The target is a DUF3108 domain-containing protein from Bacteroidota, possibly a single domain of it: MIRSLILIMFFLSLGSSSNLKNENLYFDIVHNKKVIGSLKATKIITNSKTYYQSSTTIETHIIKAIRVNYKYDVTFDDKMLETANVDITVNEIPHAKTHTQWSGKDYHVVRDEEDKEIVKDSIFYATIQLYFEEPKSVKKCFSEQDGSFNTIRALGNHSYKKVNSKGRENSYYYKMGTLTKAVIDGGLIKFKIIARKE

The starting design is a 78-residue minibinder: SPGRRLTDRQFDALTAAIERLAREASRANGSVRVTDESLRAMAREVRRKSRQYARQLRRKGLEAVAVIFVQEVLFDMN

Computed backbone of the complex, before any changes:
């Protein structure tokens, strides 16, 4: 008990003096000028690690009532991806579950608990960073959802096009280094992610 | 393998239901577009996740699984 209390007080003191940065961003999901969902993105920097989280809920009715939930948990150590976890459900039914882990020499990707792949490339930019980090001079973007690389092309005027492994194109628009809007090609529909100003 | 795949009959029935629902969604919402290529891509996805959909068919039945699949494709953010 005394030993545990001393460790807690020491840890709290170190935590108090550490450089902890916390950033929260909020977006509306818009389809046909109607808000159909929301996205919260969080970035926490402590020492050499950056923790990214995002949570998206979409609620709409096209054929039946649909509720889609996305959850991303992504950690960078220094400038390199360490872990990524993606969990996507539709009406509480698992749609996609992907885990990516740095092994010390490469990345191990597991999709849906059974589909395994090795990625040899070092990963310095992933899709969650698009919310926080304008992709200046970034050409390759790791997709945490499927474990593949998307390409990024600058369009000028702080605008970027990202092409995924299916050939679909999403566009991202920045002002003052901040993401203001994304246009998403979902395949069957297109929708927007719009920064919420307060 | 950890579970059985869709039979050919199940695959045909599920892909037919998916096509019907996707075309219905397109008629109900003009911004939903269905092409032969998008239908082929959806069929490939059903085949790729064949074990998962076979498990879901046992639990939920054909129509429910087809609805889930179409709604998942509508909101792919990747």
């Amino acid at each position: 008990m005394i030993r545990s209390l001393i460790l807690i007080m020491f840890f709290l003191s170190l935590g108090s003096s550490s450089n902890l940065k916390n950033e929260n961003l909020y977006f509306d999901i818009v389809h046909n000028k109607k808000v159909i969902g929301s996205l919260k993105a969080t970035k926490i920097i402590t020492n050499s690690k950056t923790y990214y989280q995002s949570s998206t809920t979409i609620e709409t009715h096209i054929i039946k009532a649909i509720r889609v939930n996305y959850k991303y948990d992504v950690t960078f150590d220094d400038k390199m991806l360490e872990t990524a976890n993606v969990d996507i459900t539709v009406n509480e039914i698992p749609h996609a579950k992907t885990h990516t882990q740095w092994s010390g020499k490469d990345y191990h990707v597991v999709r849906d608990e059974e589909d395994k792949e090795i990625v040899k490339d070092s990963i310095f930019y992933a899709t969650i960073q698009l919310y926080f980090e304008e992709p200046k001079s970034v050409k390759k973007c790791f997709s945490e959802q499927d474990g593949s690389f998307n390409t990024i092309r600058a369009l000028g005027n702080h605008s970027y096009k990202k092409v995924n492994s299916k050939g679909r194109e999403n566009s991202y628009y920045y002002k003052m280094g901040t993401l203001t809007k994304a246009v998403i090609d979902g395949g069957l529909i297109k929708f927007k992610i719009i920064a919420r100003k307060e | 393998s950890p579970g059985r795949r869709l039979t050919d009959r199940q695959f045909d029935a599920l892909t037919a239901a998916i096509e019907r629902l996707a075309r219905e969604a397109s008629r109900a919402n003009g911004s939903v577009r269905v092409t032969d290529e998008s239908l082929r891509a959806m069929a490939r996805e059903v085949r790729r996740k064949s074990r998962q959909y076979a498990r879901q068919l046992r639990r939920k039945g054909l129509e429910a699984v087809a609805v889930i699949f179409v709604q998942e494709v509508l909101f792919d953010m990747n």

The site is made mostly of strands and loops. Target Ile36, Ile58, Tyr70, Leu188, Ile189 and Phe191 form a hydrophobic surface that meets the binder's third helix and tail. Target Val90, Ile93 and His95 face the second and third helices, while polar Ser143, Gln145 and Asp146 meet the tail's tip.

All structures and binding outcomes here are a model's predictions, and none comes from an experiment. Each round mutates the reference, the best design so far. Mutated residues belong to the binder, and the partners they touch belong to the target.

What does Met42→Ala/Asn78→Tyr do? Met42, in the second helix, rests on Leu188, while the terminal Asn78 hydrogen-bonds to Ser143 and Asp146. Predicted affinity falls. The model cannot place this variant reliably, but lost packing or lost polar bonds could be responsible.

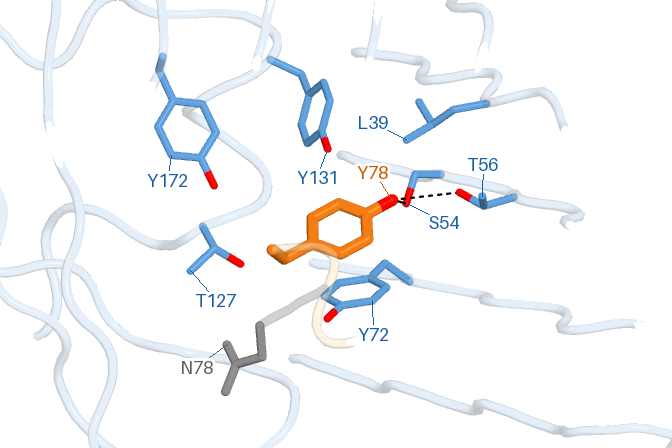
Asn78→Tyr is shown with target Tyr72, Tyr131 and Tyr172, the old side chain in gray, the new one in orange and target residues in blue. Only one of the repeated predictions is pictured each time, with dashes for its possible hydrogen bonds; the discussion ignores those that don't recur across predictions.

How does Ile68→Leu/Asn78→His fare? Ile68, in the third helix, grazes Val90 and Ile93, and Asn78 holds its polar partners. The variant is less likely to bind, by the model. Its position is uncertain, though histidine may fail to reproduce asparagine's bonding geometry.

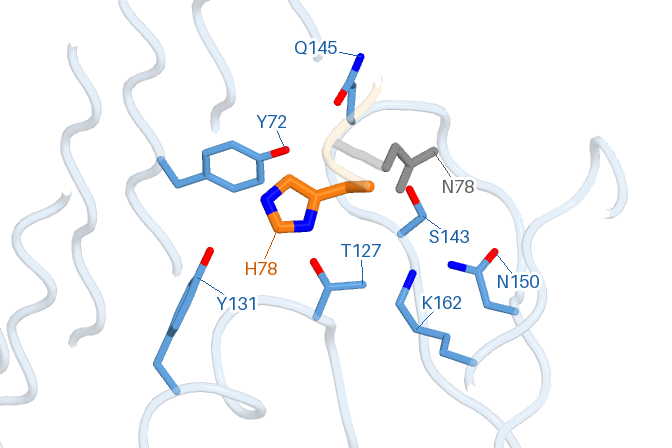
Asn78→His is shown with target Tyr131, Ser143 and Gln145.

What follows from Asp76→Tyr/Asn78→Leu? In the tail, Asp76 forms salt bridges with Lys166 and Arg168, and Asn78 bonds to Ser143 and Asp146. The pair is expected to reduce affinity. No dependable arrangement emerges, perhaps because both a charge and a bonding amide are gone.

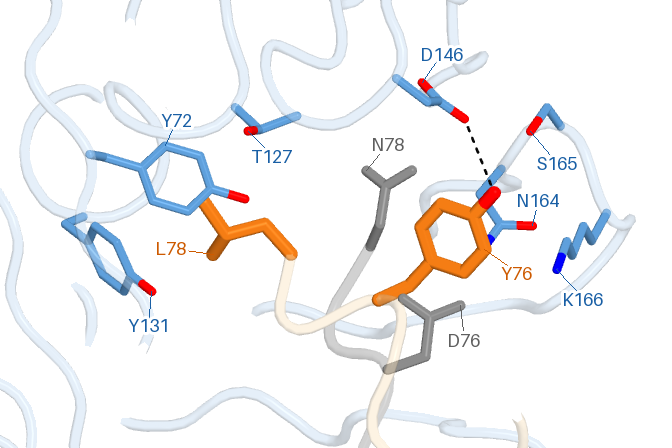
Asp76→Tyr/Asn78→Leu is shown with target Asp146, Asn164 and Lys166.

What about Glu72→Asp/Leu74→Lys in the third helix? Glu72 lies against Val90 and hydrogen-bonds to His95, while Leu74 contacts Leu188 and Ile189. Predicted affinity falls, and the new contacts are unresolved. A charge facing hydrophobic residues is a plausible cost, although the shorter acid may also matter.

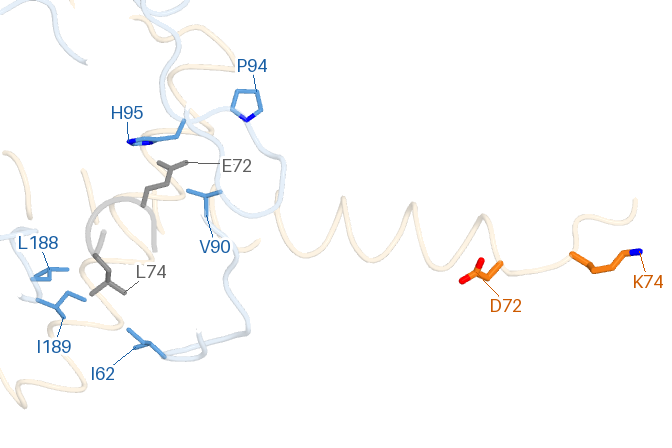
Glu72→Asp/Leu74→Lys is overlaid on the reference pose, with target Val90, His95, Leu188 and Ile189.

Does Gln52→Asn/Asn78→Tyr change anything? Gln52, in the second helix, only skims Pro94, His95 and Asp112, whereas Asn78 bonds into the polar patch. By the model, binding becomes less likely, with no trustworthy placement. Tyr78 recurs from the first round, which casts suspicion on it without isolating it.

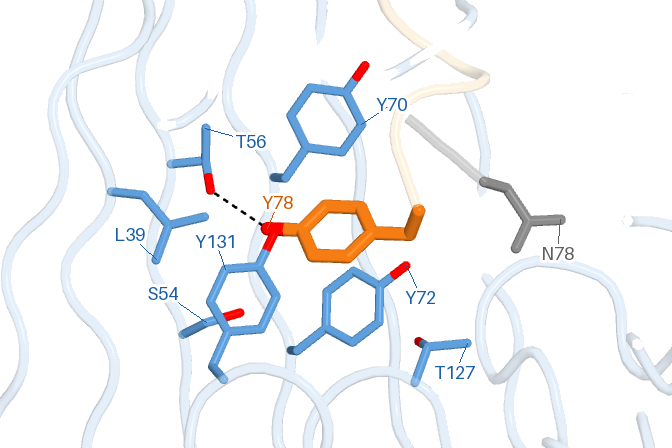
Asn78→Tyr is shown with target Tyr70, Tyr72 and Tyr131.

What happens with Lys60→Arg/Met77→Gly? Lys60, in the second helix, leans on Ile93, and the tail's Met77 lies against Tyr70 and Phe191. These mutations are expected to reduce affinity. The complex is poorly defined, but glycine has no side chain to cover those aromatic rings, which may contribute.

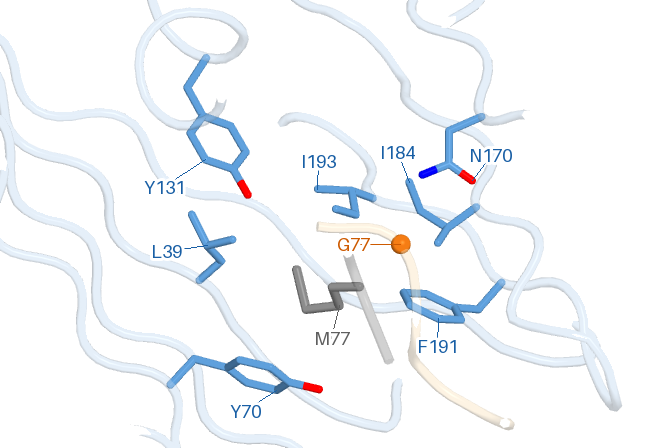
Met77→Gly is shown with target Tyr70, Ile184 and Phe191.

How does Lys49→Ile compare? From the second helix, Lys49 makes a salt bridge with Asp112 and a hydrogen bond to the His95 backbone. Predicted affinity falls. The model settles on no firm pose, and the likely reason is that isoleucine can supply neither interaction.

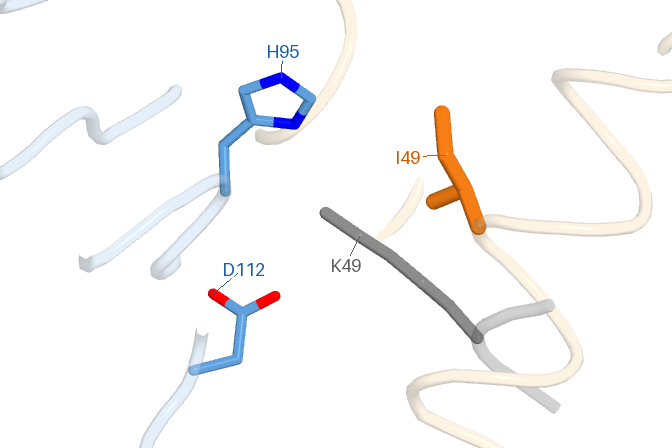
Lys49→Ile is overlaid on the reference pose, with target His95 and Asp112.

What does the neighboring Arg48→Lys do? Arg48 just brushes Asp115. The model rates this variant less likely to bind and cannot position it with confidence. The charge is preserved, and so faint a contact does not explain the result.

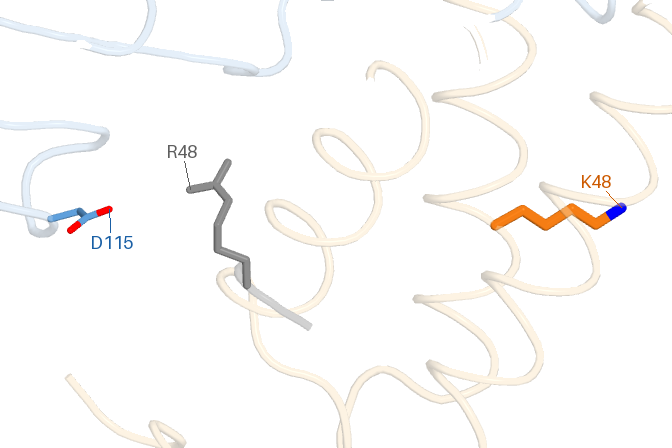
Arg48→Lys is overlaid on the reference pose, with target Asp115.

How does Ile68→Tyr/Glu72→Ala fare? Ile68 grazes Val90 and Ile93, while Glu72 touches Val90 and bonds to His95. Predicted affinity rises sharply, and this variant becomes the reference. Tyr68 sits against Val90 and Ile93 and hydrogen-bonds to His95, which Ala72 also touches. Elsewhere, binder Glu45 gains a salt bridge with target Lys166. Fuller packing or removal of an acid beside a hydrophobic patch could be helping, but the round cannot separate the two.

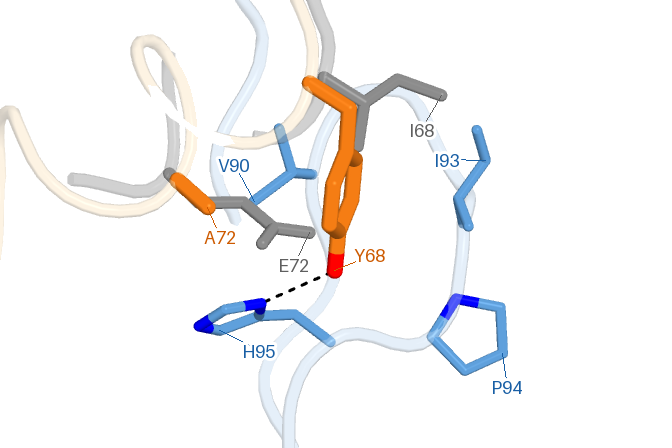
Ile68→Tyr/Glu72→Ala is shown with target Val90, Ile93 and His95.

What comes of Val67→Leu? In this reference, Val67 of the third helix has no consistent partner. Predicted affinity stays about level, so valine remains. Leucine reaches Ile63 and Lys64, but contact with this loop apparently adds little.

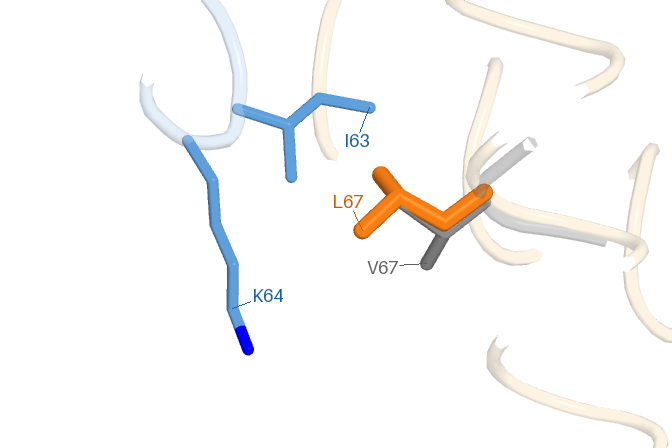
Val67→Leu is shown with target Ile63 and Lys64.

What about Lys60→Tyr/Gln71→Ala? Lys60 now scarcely reaches Ile93. Gln71, in the third helix, rests on Ile66 and hydrogen-bonds to Asn91 and the Ala65 backbone. The variant is about as likely to bind, by the model, and is not carried forward. Tyr60 settles against Ile93, while Ala71 keeps the Ile66 contact without the hydrogen bonds. Gains and losses may cancel.

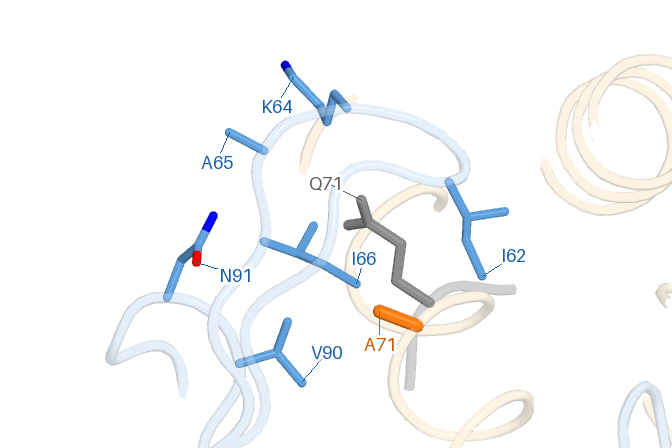
Gln71→Ala is shown with target Ala65, Ile66 and Asn91.

How does the tail respond to Asp76→Phe? Here Asp76 bonds to Gln145 and pairs with Lys166. The mutation is expected to reduce affinity. Phenylalanine contacts Val68, Tyr70, Ile88 and His95 instead, while binder Ala72 loses target His95 and binder Phe75 loses target Thr60 and Ile62. The new packing probably fails to repay the lost polar bonds and disturbed neighbors.

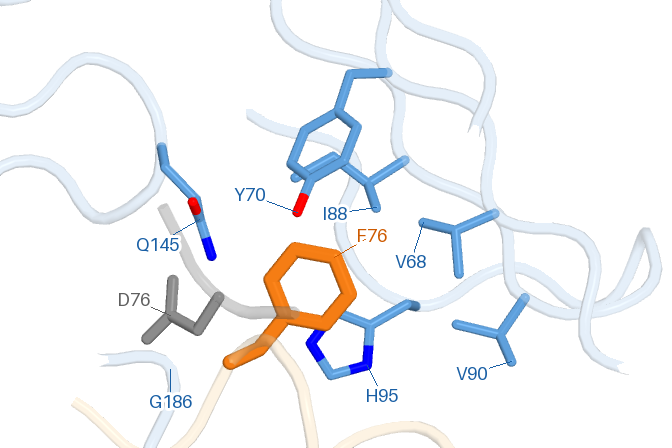
Asp76→Phe is shown with target Val68, Tyr70, Ile88 and His95.

What does Lys60→Tyr/Gln71→Gly do? Again Lys60 skims Ile93, and Gln71 engages Ala65, Ile66 and Asn91. Predicted affinity rises, and both mutations enter the reference. Tyr60 lies against Ile93, Gly71 makes only glancing contacts, and binder Gln52 and Gln56 gain hydrogen bonds to the target backbone at His95 and Pro94. The earlier alanine version differs only at position 71, so glycine makes the difference when Tyr60 is present. Removing the side chain may let the helices seat more comfortably.

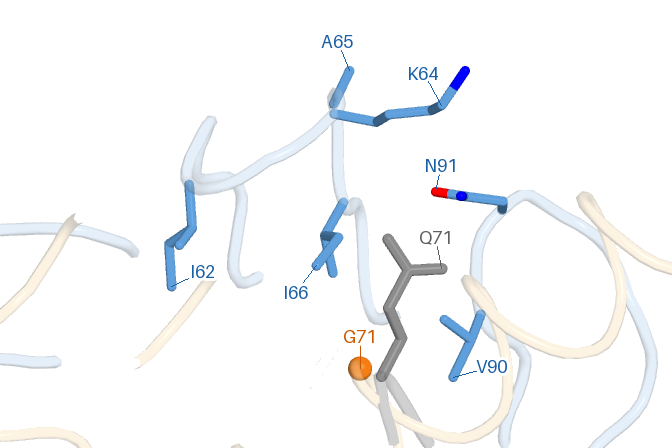
Gln71→Gly is shown with target Ile66, Val90 and Asn91.

What follows from Ser31→Leu/Asn78→Gln? Ser31, in a loop, hydrogen-bonds to His31 and Asn32, and Asn78 to Ser143 and Asp146. Binding is less likely, by the model. Leu31 touches the same partners without bonding to them, while Gln78 retains the tail's hydrogen bonds. Either the loss of serine's hydroxyl or the longer amide could be the cost.

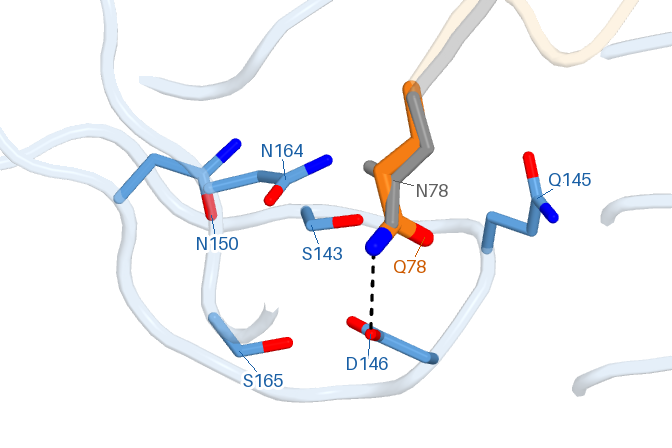
Asn78→Gln is shown with target Ser143, Gln145 and Asp146.

How does Asn78→Pro compare? Besides its side-chain bonds, Asn78 rests on Gln145 and bonds through its backbone to Asn164. Predicted affinity falls. Proline only brushes Gln145, Lys162 and Asn170, and binder Met77 loses its backbone bond to target Asn170. A rigid ring with no hydrogen-bond donor likely suits this polar patch poorly.

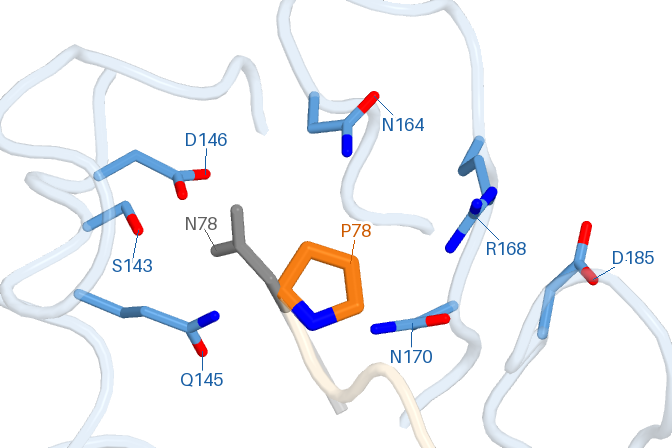
Asn78→Pro is shown with target Ser143, Gln145, Asp146 and Asn170.

What happens with Ala72→Ser/Asp76→Asn? Ala72 touches His95, and Asp76 now forms a salt bridge with Arg168. The pair is expected to reduce affinity greatly. Ser72 still meets His95, but Asn76 has only faint contacts, including Tyr70 and Gln145. The lost charge is a plausible cause, though serine's polarity and weaker helix preference may share the blame.

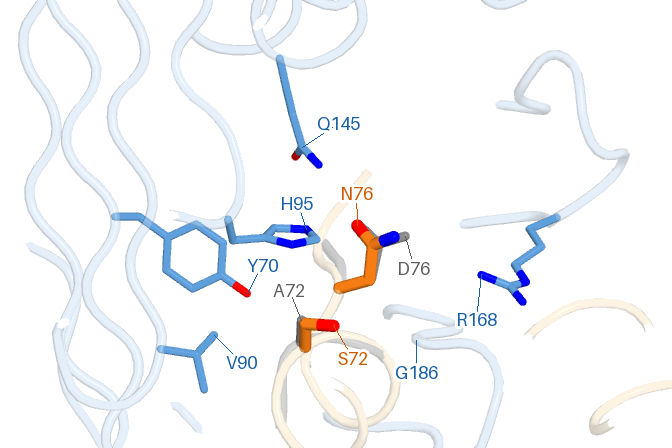
Ala72→Ser/Asp76→Asn is shown with target His95, Gln145 and Arg168.

What comes of Tyr68→Ala? Tyr68 lies across Val90, Ile93 and His95. Predicted affinity rises substantially, and the mutation is kept. Ala68 still contacts Val90 and Ile93, so the ring is unnecessary for that packing. Alanine may fit more easily and steady the helix, although the contacts alone do not explain so large a gain.

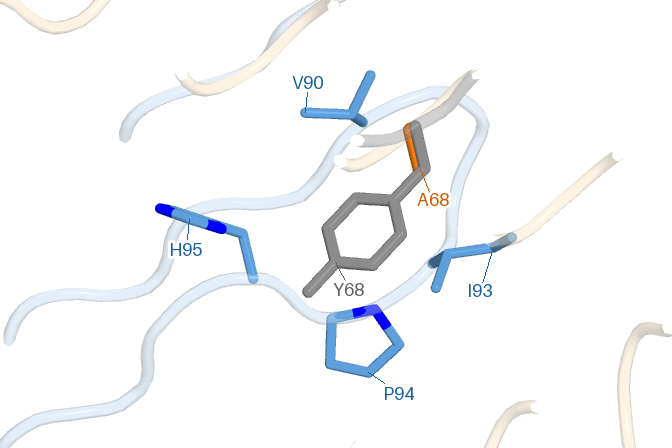
Tyr68→Ala is shown with target Val90, Ile93 and His95.

The best design overall carries Lys60→Tyr/Ile68→Ala/Gln71→Gly/Glu72→Ala, and its predicted affinity is far above that of the start: SPGRRLTDRQFDALTAAIERLAREASRANGSVRVTDESLRAMAREVRRKSRQYARQLRRYGLEAVAVAFVGAVLFDMN

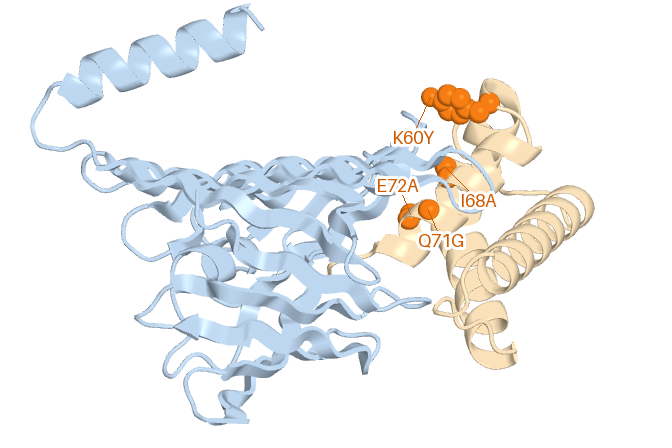
The final complex is shown with the target in pale blue, the binder in pale orange and the side chains that differ from the start as orange spheres.

The predictions favor a binder that covers the target's hydrophobic surface with large nonpolar side chains. Binder Met42 and Leu74 meet target Leu188, binder Phe75 spans target Ile36, Ile58, Ile189 and Phe191, and binder Met77 covers target Tyr70. The evidence for these positions comes from modelled contacts and paired mutations, and Phe75 itself is never varied.

Near target Val90, Ile93 and His95, the predictions favor a third helix with a low profile: alanine at binder positions 68 and 72 and glycine at 71, accompanied by Tyr60 on the second helix. They also favor specific polar partners, with binder Lys49 facing target Asp112, an acid at binder position 76 near target Lys166 and Arg168, and binder Asn78 bonding to target Ser143 and Asp146. By the model, it is best to keep binder Arg48, to avoid trading those polar partners for hydrophobic bulk, and to avoid assuming that extra contacts mean higher affinity.